Changing a minibinder against a Cohnella JAMM protein

The target is the Cohnella JAMM-motif protein annotated as proteasome lid subunit RPN8/RPN11.

Target sequence: MRHSPEVQMTEQLLRALIEGCREAIPLEACGVLLGASDDAVLAVHDAVFIPNAAAAPEASFAFEPSAWIAAAFAAQKSRRLVVGFFHSHPASPPLPSDRDLRGWDGFGCHLIIGFRPSEAVRAYKANDDGTWEGLRLSLL

Starting binder: NNGLTFDEKFDEVVDNIYEENKEKFSKEQVRKILKDSIEKLDGVTVADLEDLKPITLQFLAMQ

Predicted starting complex, target first:
């Protein structure tokens, strides 16, 4: 029997995440989610933006490697755990693309922030077969 | 403190990152990435290098 966690975050954090992603338009924003999780709940306490180093950043994302590792050290020094990742779709819905599907090894959860036709956020986990499953996202 | 110097642990971490990312990066590139990441912070210690999680090493490959 397999359980999918509920993803939880404050409305304030979600607004900050959306606004940070909006500031990057027309480019995809991306970054790291910090928090805590158990079998039932994945709680997001913070989001850290990582510079997007993709060759075509309006349609793809890749973490700038040194900024990613620096963020990991910083989280570790402050005793905060990585619980997932996020990226944005400046001109499309928050649905995974073929590139998104290939680019994530399935650790934690992944949030996609989409801006067309209107802003929306969806949370996902990876299934064993490589497909993505939507998770319930609850605002606190 | 497990008896390794900072430089020895740094090299061990470079090797570990390289093994997870060698299809995309040379060891020299990984060394520069780690050096640059440490320079963005003050006070990275041997203990910080020792605590670096394997999942962190894998995320260089997320594209």
């Amino acid at each position: 029997m397999r359980h999918s966690p509920e993803v939880q975050m404050t409305e304030q954090l979600l607004r900050a995440l959306i606004e940070g992603c909006r500031e990057a338009i027309p480019l995809e924003a991306c970054g790291v989610l910090l928090g805590a999780s158990d079998d039932a709940v994945l709680a997001v306490h913070d989001a850290v933006f990582i510079p997007n180093a993709a060759a075509a950043p309006e349609a793809s994302f890749a973490f700038e490697p040194s900024a990613w590792i620096a963020a990991a050290f910083a989280a570790q020094k402050s005793r905060r755990l990585v619980v997932g990742f996020f990226h944005s779709h400046p001109a499309s819905p928050p649905l995974p693309s073929d590139r998104d599907l290939r680019g994530w090894d399935g650790f934690g959860c992944h949030l996609i922030i989409g801006f067309r036709p209107s802003e929306a956020v969806r949370a996902y986990k990876a299934n064993d077969d490589g497909t993505w499953e939507g998770l319930r996202l609850s605002l606190l | 403190n497990n008896g390794l110097t900072f430089d020895e642990k740094f090299d061990e971490v470079v090797d570990n990152i390289y093994e997870e990312n060698k299809e995309k990066f040379s060891k020299e590139q990984v060394r520069k990435i780690l050096k640059d990441s440490i320079e963005k912070l003050d006070g990275v210690t041997v203990a910080d290098l020792e605590d670096l999680k394997p999942i962190t090493l894998q995320f260089l490959a997320m594209q």

Every structure and binding effect described here was predicted by computation, not measured.

The first candidate made the change Q63→H at the binder's tip, where glutamine rested on target A62. Predicted affinity held level. Histidine met target R99 instead, with a backbone hydrogen bond, apparently an even trade. The starting binder remained the working design.

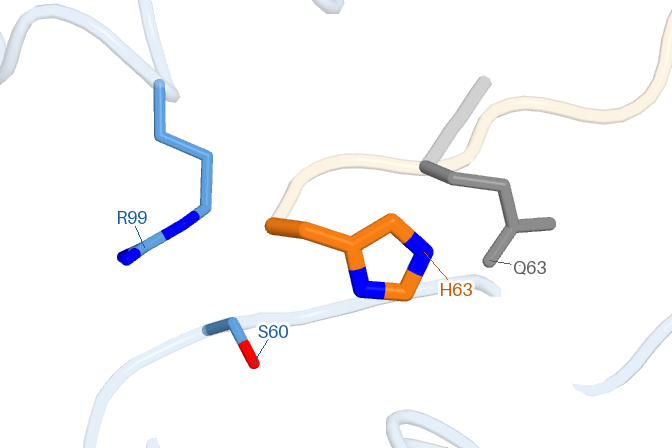
Q63→H near target S60 and R99, with the old binder laid onto the new pose, the old side chain gray, the new one orange and target residues blue. Throughout, dashed lines are the polar contacts of just the one model drawn; the text goes by what most predictions agree on, which may be fewer bonds.

The next candidate combined L34→K, D42→H and Q63→L. L34, in the binder's second helix, lay against target F73, D42 grazed target K77, and Q63 touched target A62. It came out far behind in the prediction, with no reliable placement. Putting a charge against an aromatic ring may have been costly, but no change was isolated.

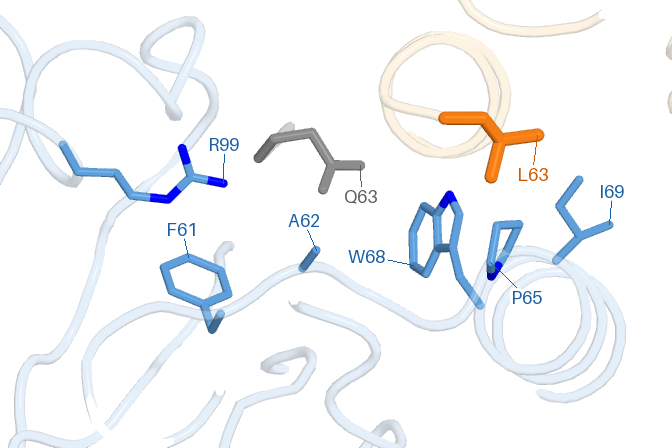
Q63→L laid onto the earlier pose, near target A62 and R99.

K40→R, D42→L and Q58→T came together. K40 lay across target S66, A67 and A70, while loop residues D42 and Q58 brushed target K77 and D105, respectively. Predicted affinity fell sharply, and the binding arrangement was uncertain. This candidate and the last both removed D42, but the cause remained unclear.

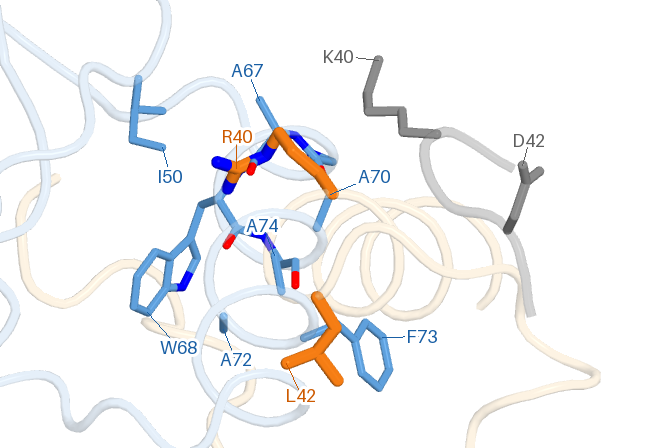
K40→R and D42→L laid onto the earlier pose, beside target S66, A70 and F73.

S37→A altered a second-helix residue facing target S66, I69 and A70. This candidate was expected to be a stronger binder and became the working design. Alanine kept the same neighbors. It favors helices and has no hydroxyl needing a partner, which probably suited this close, largely nonpolar contact.

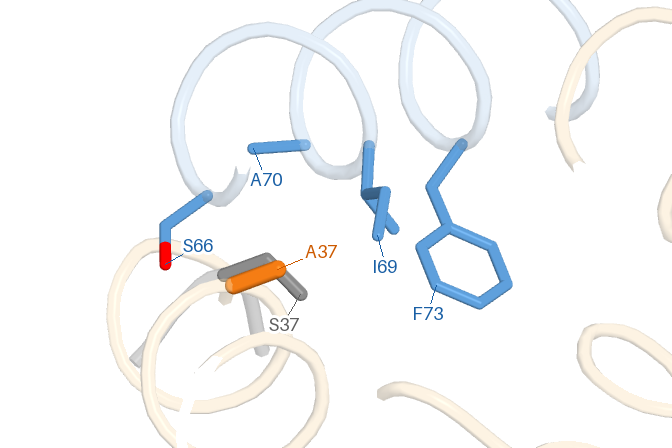
S37→A beside target S66, I69, A70 and F73.

F25→L, K40→E and Q58→W followed. Loop residue F25 rested on target P65, K40 on target S66 and A70, and Q58 skimmed target D105. The candidate fell far behind in the prediction. The binder shifted and none of the new residues held a steady contact, so lost packing and reversed charge could both have contributed.

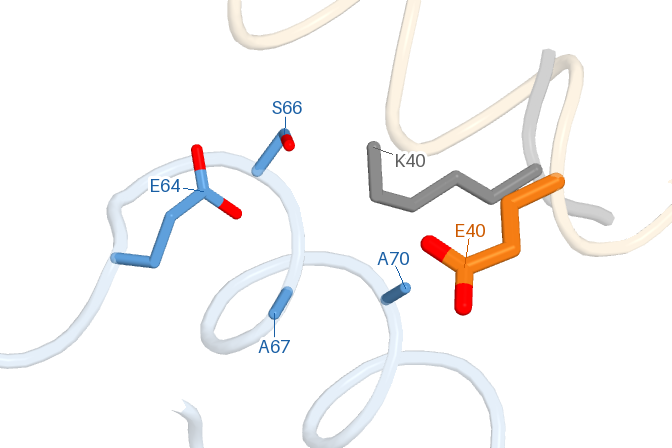
K40→E near target E64, S66, A67 and A70.

K40→E was then made alone, replacing the lysine over target S66 and A70. Predicted affinity fell. Glutamate still touched target A70 but sat near target E64, suggesting repulsion between the negative charges. The smaller loss implied that this change explained only part of the previous result.

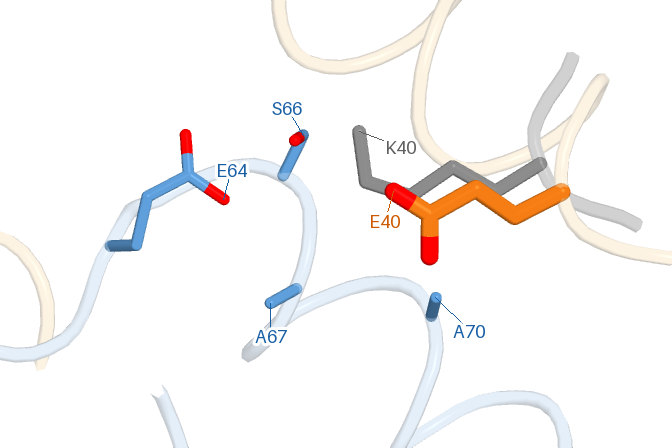
K40→E as a single change, with target E64, S66, A67 and A70.

Q29→E changed a second-helix residue with no lasting target contact. The prediction was essentially unchanged, and glutamine stayed. Glutamate made no steady contact either, so its charge presumably mattered little there.

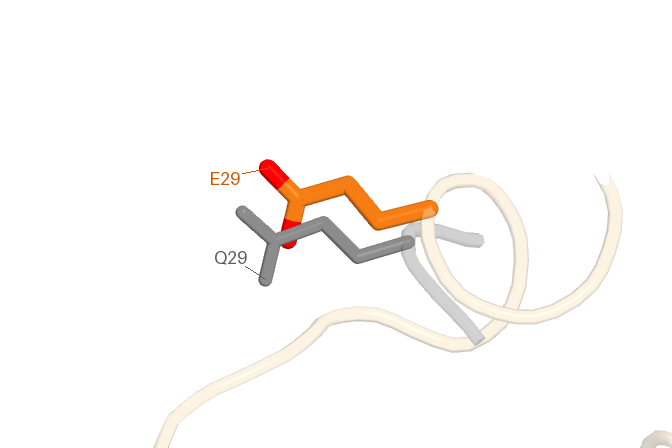
Q29→E, with no target residue close enough to draw.

Another candidate joined A37→S, L52→V and Q58→F. A37 faced target S66, I69 and A70. Loop residue L52 lay on target F73 and made a backbone hydrogen bond with target Q76, while Q58 grazed target D105. A much weaker binder was expected. Serine kept alanine's neighbors, but the binder moved, valine lost contact, and phenylalanine reached target W68 and V82. Undoing the alanine and shortening the leucine may both have hurt.

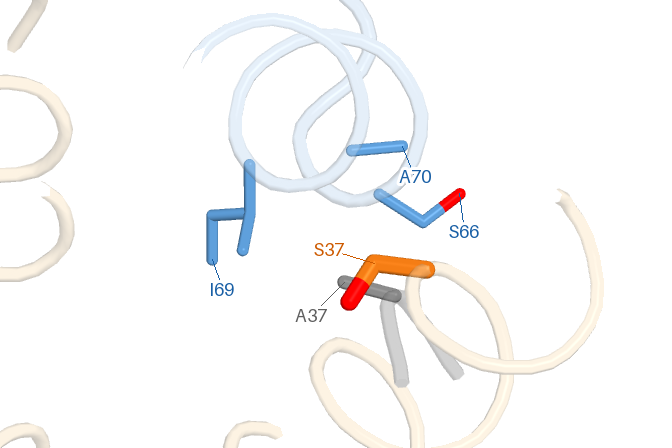
A37→S beside target S66, I69 and A70.

I17→M, A37→V and I55→K were tried next. I17, in the first helix, brushed target I69, A37 sat against target S66, I69 and A70, and loop residue I55 touched target F107. The candidate came out behind in the prediction. Methionine settled on target I69 and valine also reached target F73, but lysine merely grazed target D105. Binder K40 and L41 lost touch with target A70, perhaps because the bulkier valine held the helices apart.

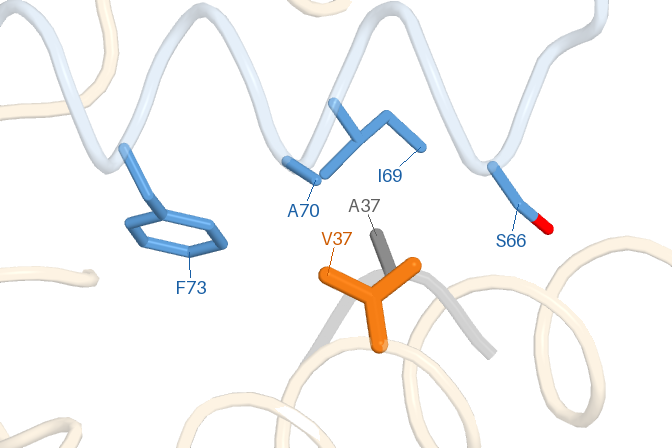
A37→V among target S66, I69, A70 and F73.

D48→S, L49→A and F59→L formed another candidate. In the third helix, D48 and L49 both lay against target F73, and D48 also had a salt bridge to target K77 and a backbone hydrogen bond with target Q76. F59 touched target W68 and F85. Predicted affinity dropped steeply, leaving no dependable pose. Removing the charge pair and nonpolar bulk together probably cost too much.

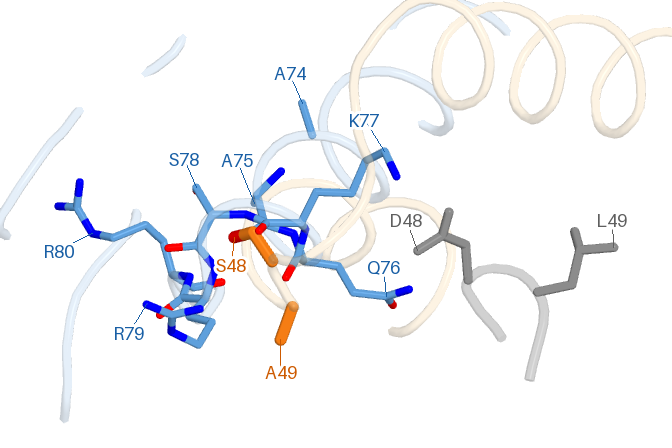
D48→S and L49→A laid onto the earlier pose, near target Q76 and K77.

The next changes were D51→S, I55→F and M62→N. D51, in the third helix, touched target Q76. In the binder's tail, I55 touched target F107, and M62 target F61 and F63. Predicted affinity rose, and all three changes entered the working design. Serine hydrogen-bonded to target Q76, and phenylalanine spread across target W68, V82 and F107. Asparagine nestled by target S60, F61 and R99, hydrogen-bonding to target D100 and the F61 backbone, with which its own backbone also paired. These bonds plausibly anchored the tail, though this candidate could not apportion credit.

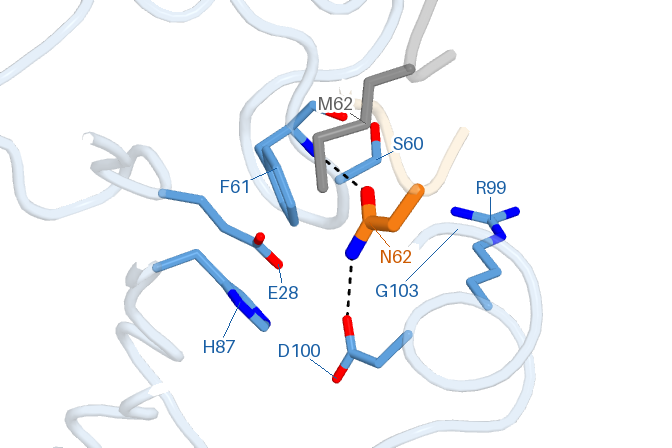
M62→N near target S60, F61, R99 and D100, with the old binder laid onto the new pose.

D36→E lengthened a second-helix residue that skimmed target S66. The result was expected to be a weaker binder. Glutamate came close to target E64, and binder I33 lost its backbone hydrogen bond with target S66. As at position 40, repulsion was a likely cause.

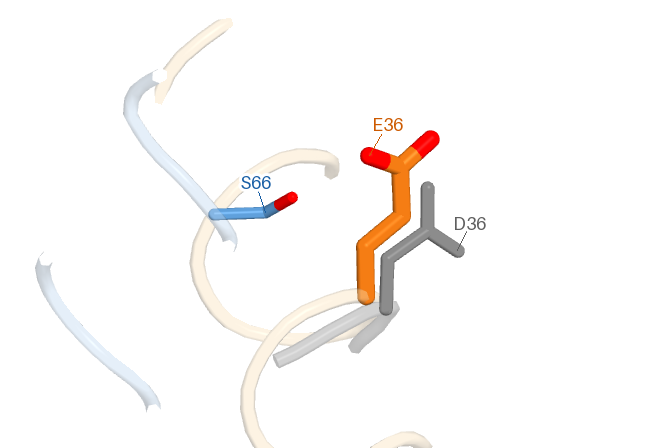
D36→E beside target S66.

D36→E was then combined with F55→I and N62→M. D36 bordered target S66, F55 covered target W68, V82 and F107, and N62 bonded to target F61 and D100. This candidate came out behind in the prediction. Glutamate again approached target E64, isoleucine kept only target F107, and methionine just brushed target F61 and G103. Repulsion and lost hydrogen bonds could each have contributed.

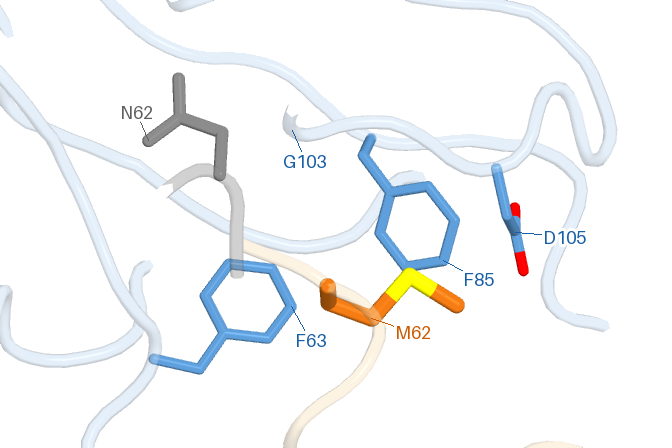
N62→M near target F63, F85, G103 and D105, with the old binder laid onto the new pose.

N62→M alone replaced the asparagine bonded to target F61 and D100. Predicted affinity fell a long way. Methionine rested against target F61, G103 and W104 without those hydrogen bonds, suggesting that asparagine's amide was central to the earlier gain. The contacts did not explain why this change cost more alone than in combination.

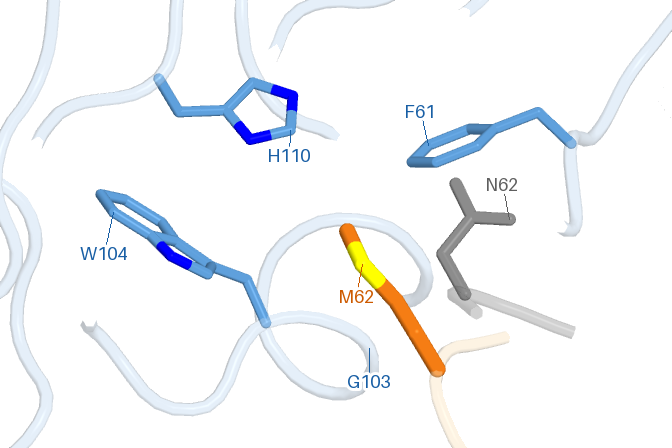
N62→M near target F61, G103 and W104, with the old binder laid onto the new pose.

F55→I alone removed the ring lying on target W68, V82 and F107. The candidate came out about level in the prediction, and phenylalanine stayed. Isoleucine touched only target F107, while binder T56 picked up target I69. The ring's broader reach apparently added little.

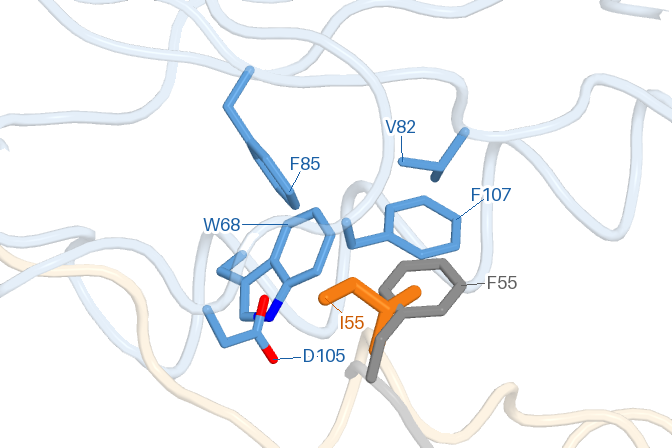
F55→I near target W68, V82 and F107.

S51→D, F59→H and N62→K were made together. S51 hydrogen-bonded to target Q76, F59 now lay on target P65 and I69, and N62 held target F61 and D100. This was expected to be a far weaker binder. Aspartate stayed by target Q76, and histidine moved to target W68 and F107, hydrogen-bonding to target D105. Lysine hardly reached the target, and binder L60 lost its backbone pairing with target F63. Losing asparagine probably loosened the tail again, though the other changes may have added to the cost.

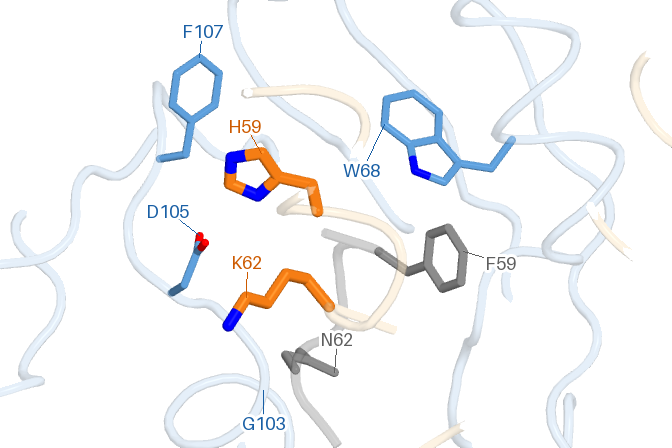
N62→K and F59→H near target W68, G103, D105 and F107, with the old binder laid onto the new pose.

L60→I changed a tail residue set among target F61, F63, F85 and W104, its backbone paired with target F63. Predicted affinity barely moved, and leucine stayed. Isoleucine preserved the pairing and touched target F63, W68 and F85, so this aromatic patch seemed to accept either shape.

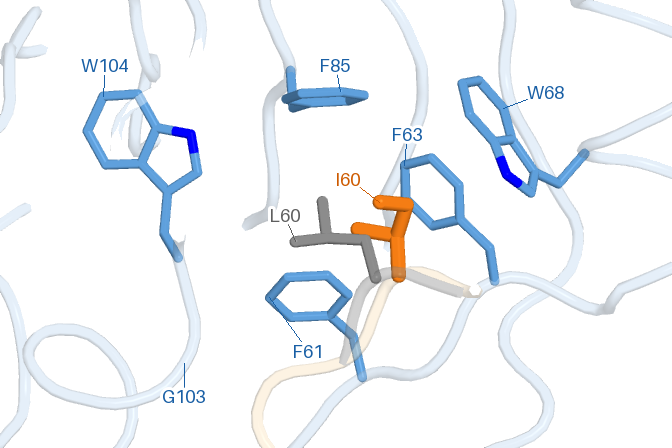
L60→I among target F61, F63, W68, F85 and W104.

The best design overall carried S37→A, D51→S, I55→F and M62→N. It came out ahead of the starting binder in the prediction, with a confidently modelled interface.

Final binder: NNGLTFDEKFDEVVDNIYEENKEKFSKEQVRKILKDAIEKLDGVTVADLESLKPFTLQFLANQ

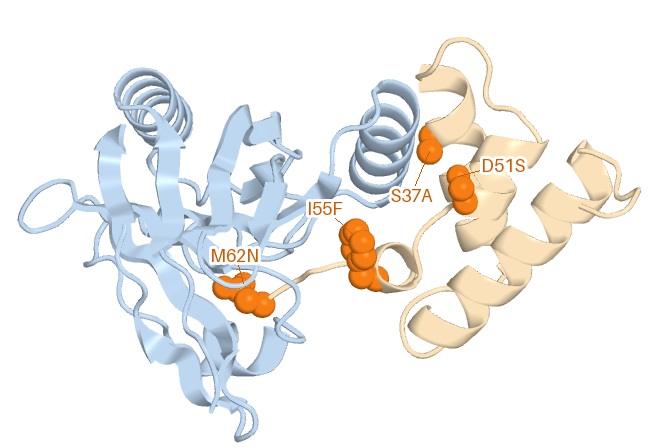
The final complex, with the target pale blue, the binder pale orange and side chains that differ from the start as orange spheres.

Against this target, the predictions favor nonpolar cover for the helix running from P65 to K77. Alanine suited binder position 37, and binder L34, L41, V44, L49 and L52 surrounded target F73. At the helix's end, binder D48 paired with target K77 and binder S51 with target Q76, although none of these contacts around F73, Q76 and K77 was tested alone.

In the binder's tail, the predictions favor asparagine at 62, hydrogen-bonded to target F61 and D100. Nonpolar residues fitted the neighboring aromatic surface, with phenylalanine or isoleucine serving at 55 and leucine or isoleucine at 60. Positions 29 and 63 tolerated glutamate and histidine, respectively. The predictions argue against glutamate at 36 or 40, near target E64, and against methionine at 62. Less certainly, because the changes came in groups, they discourage lysine at 34, 55 or 62, extra bulk at 37, and smaller side chains around target F73.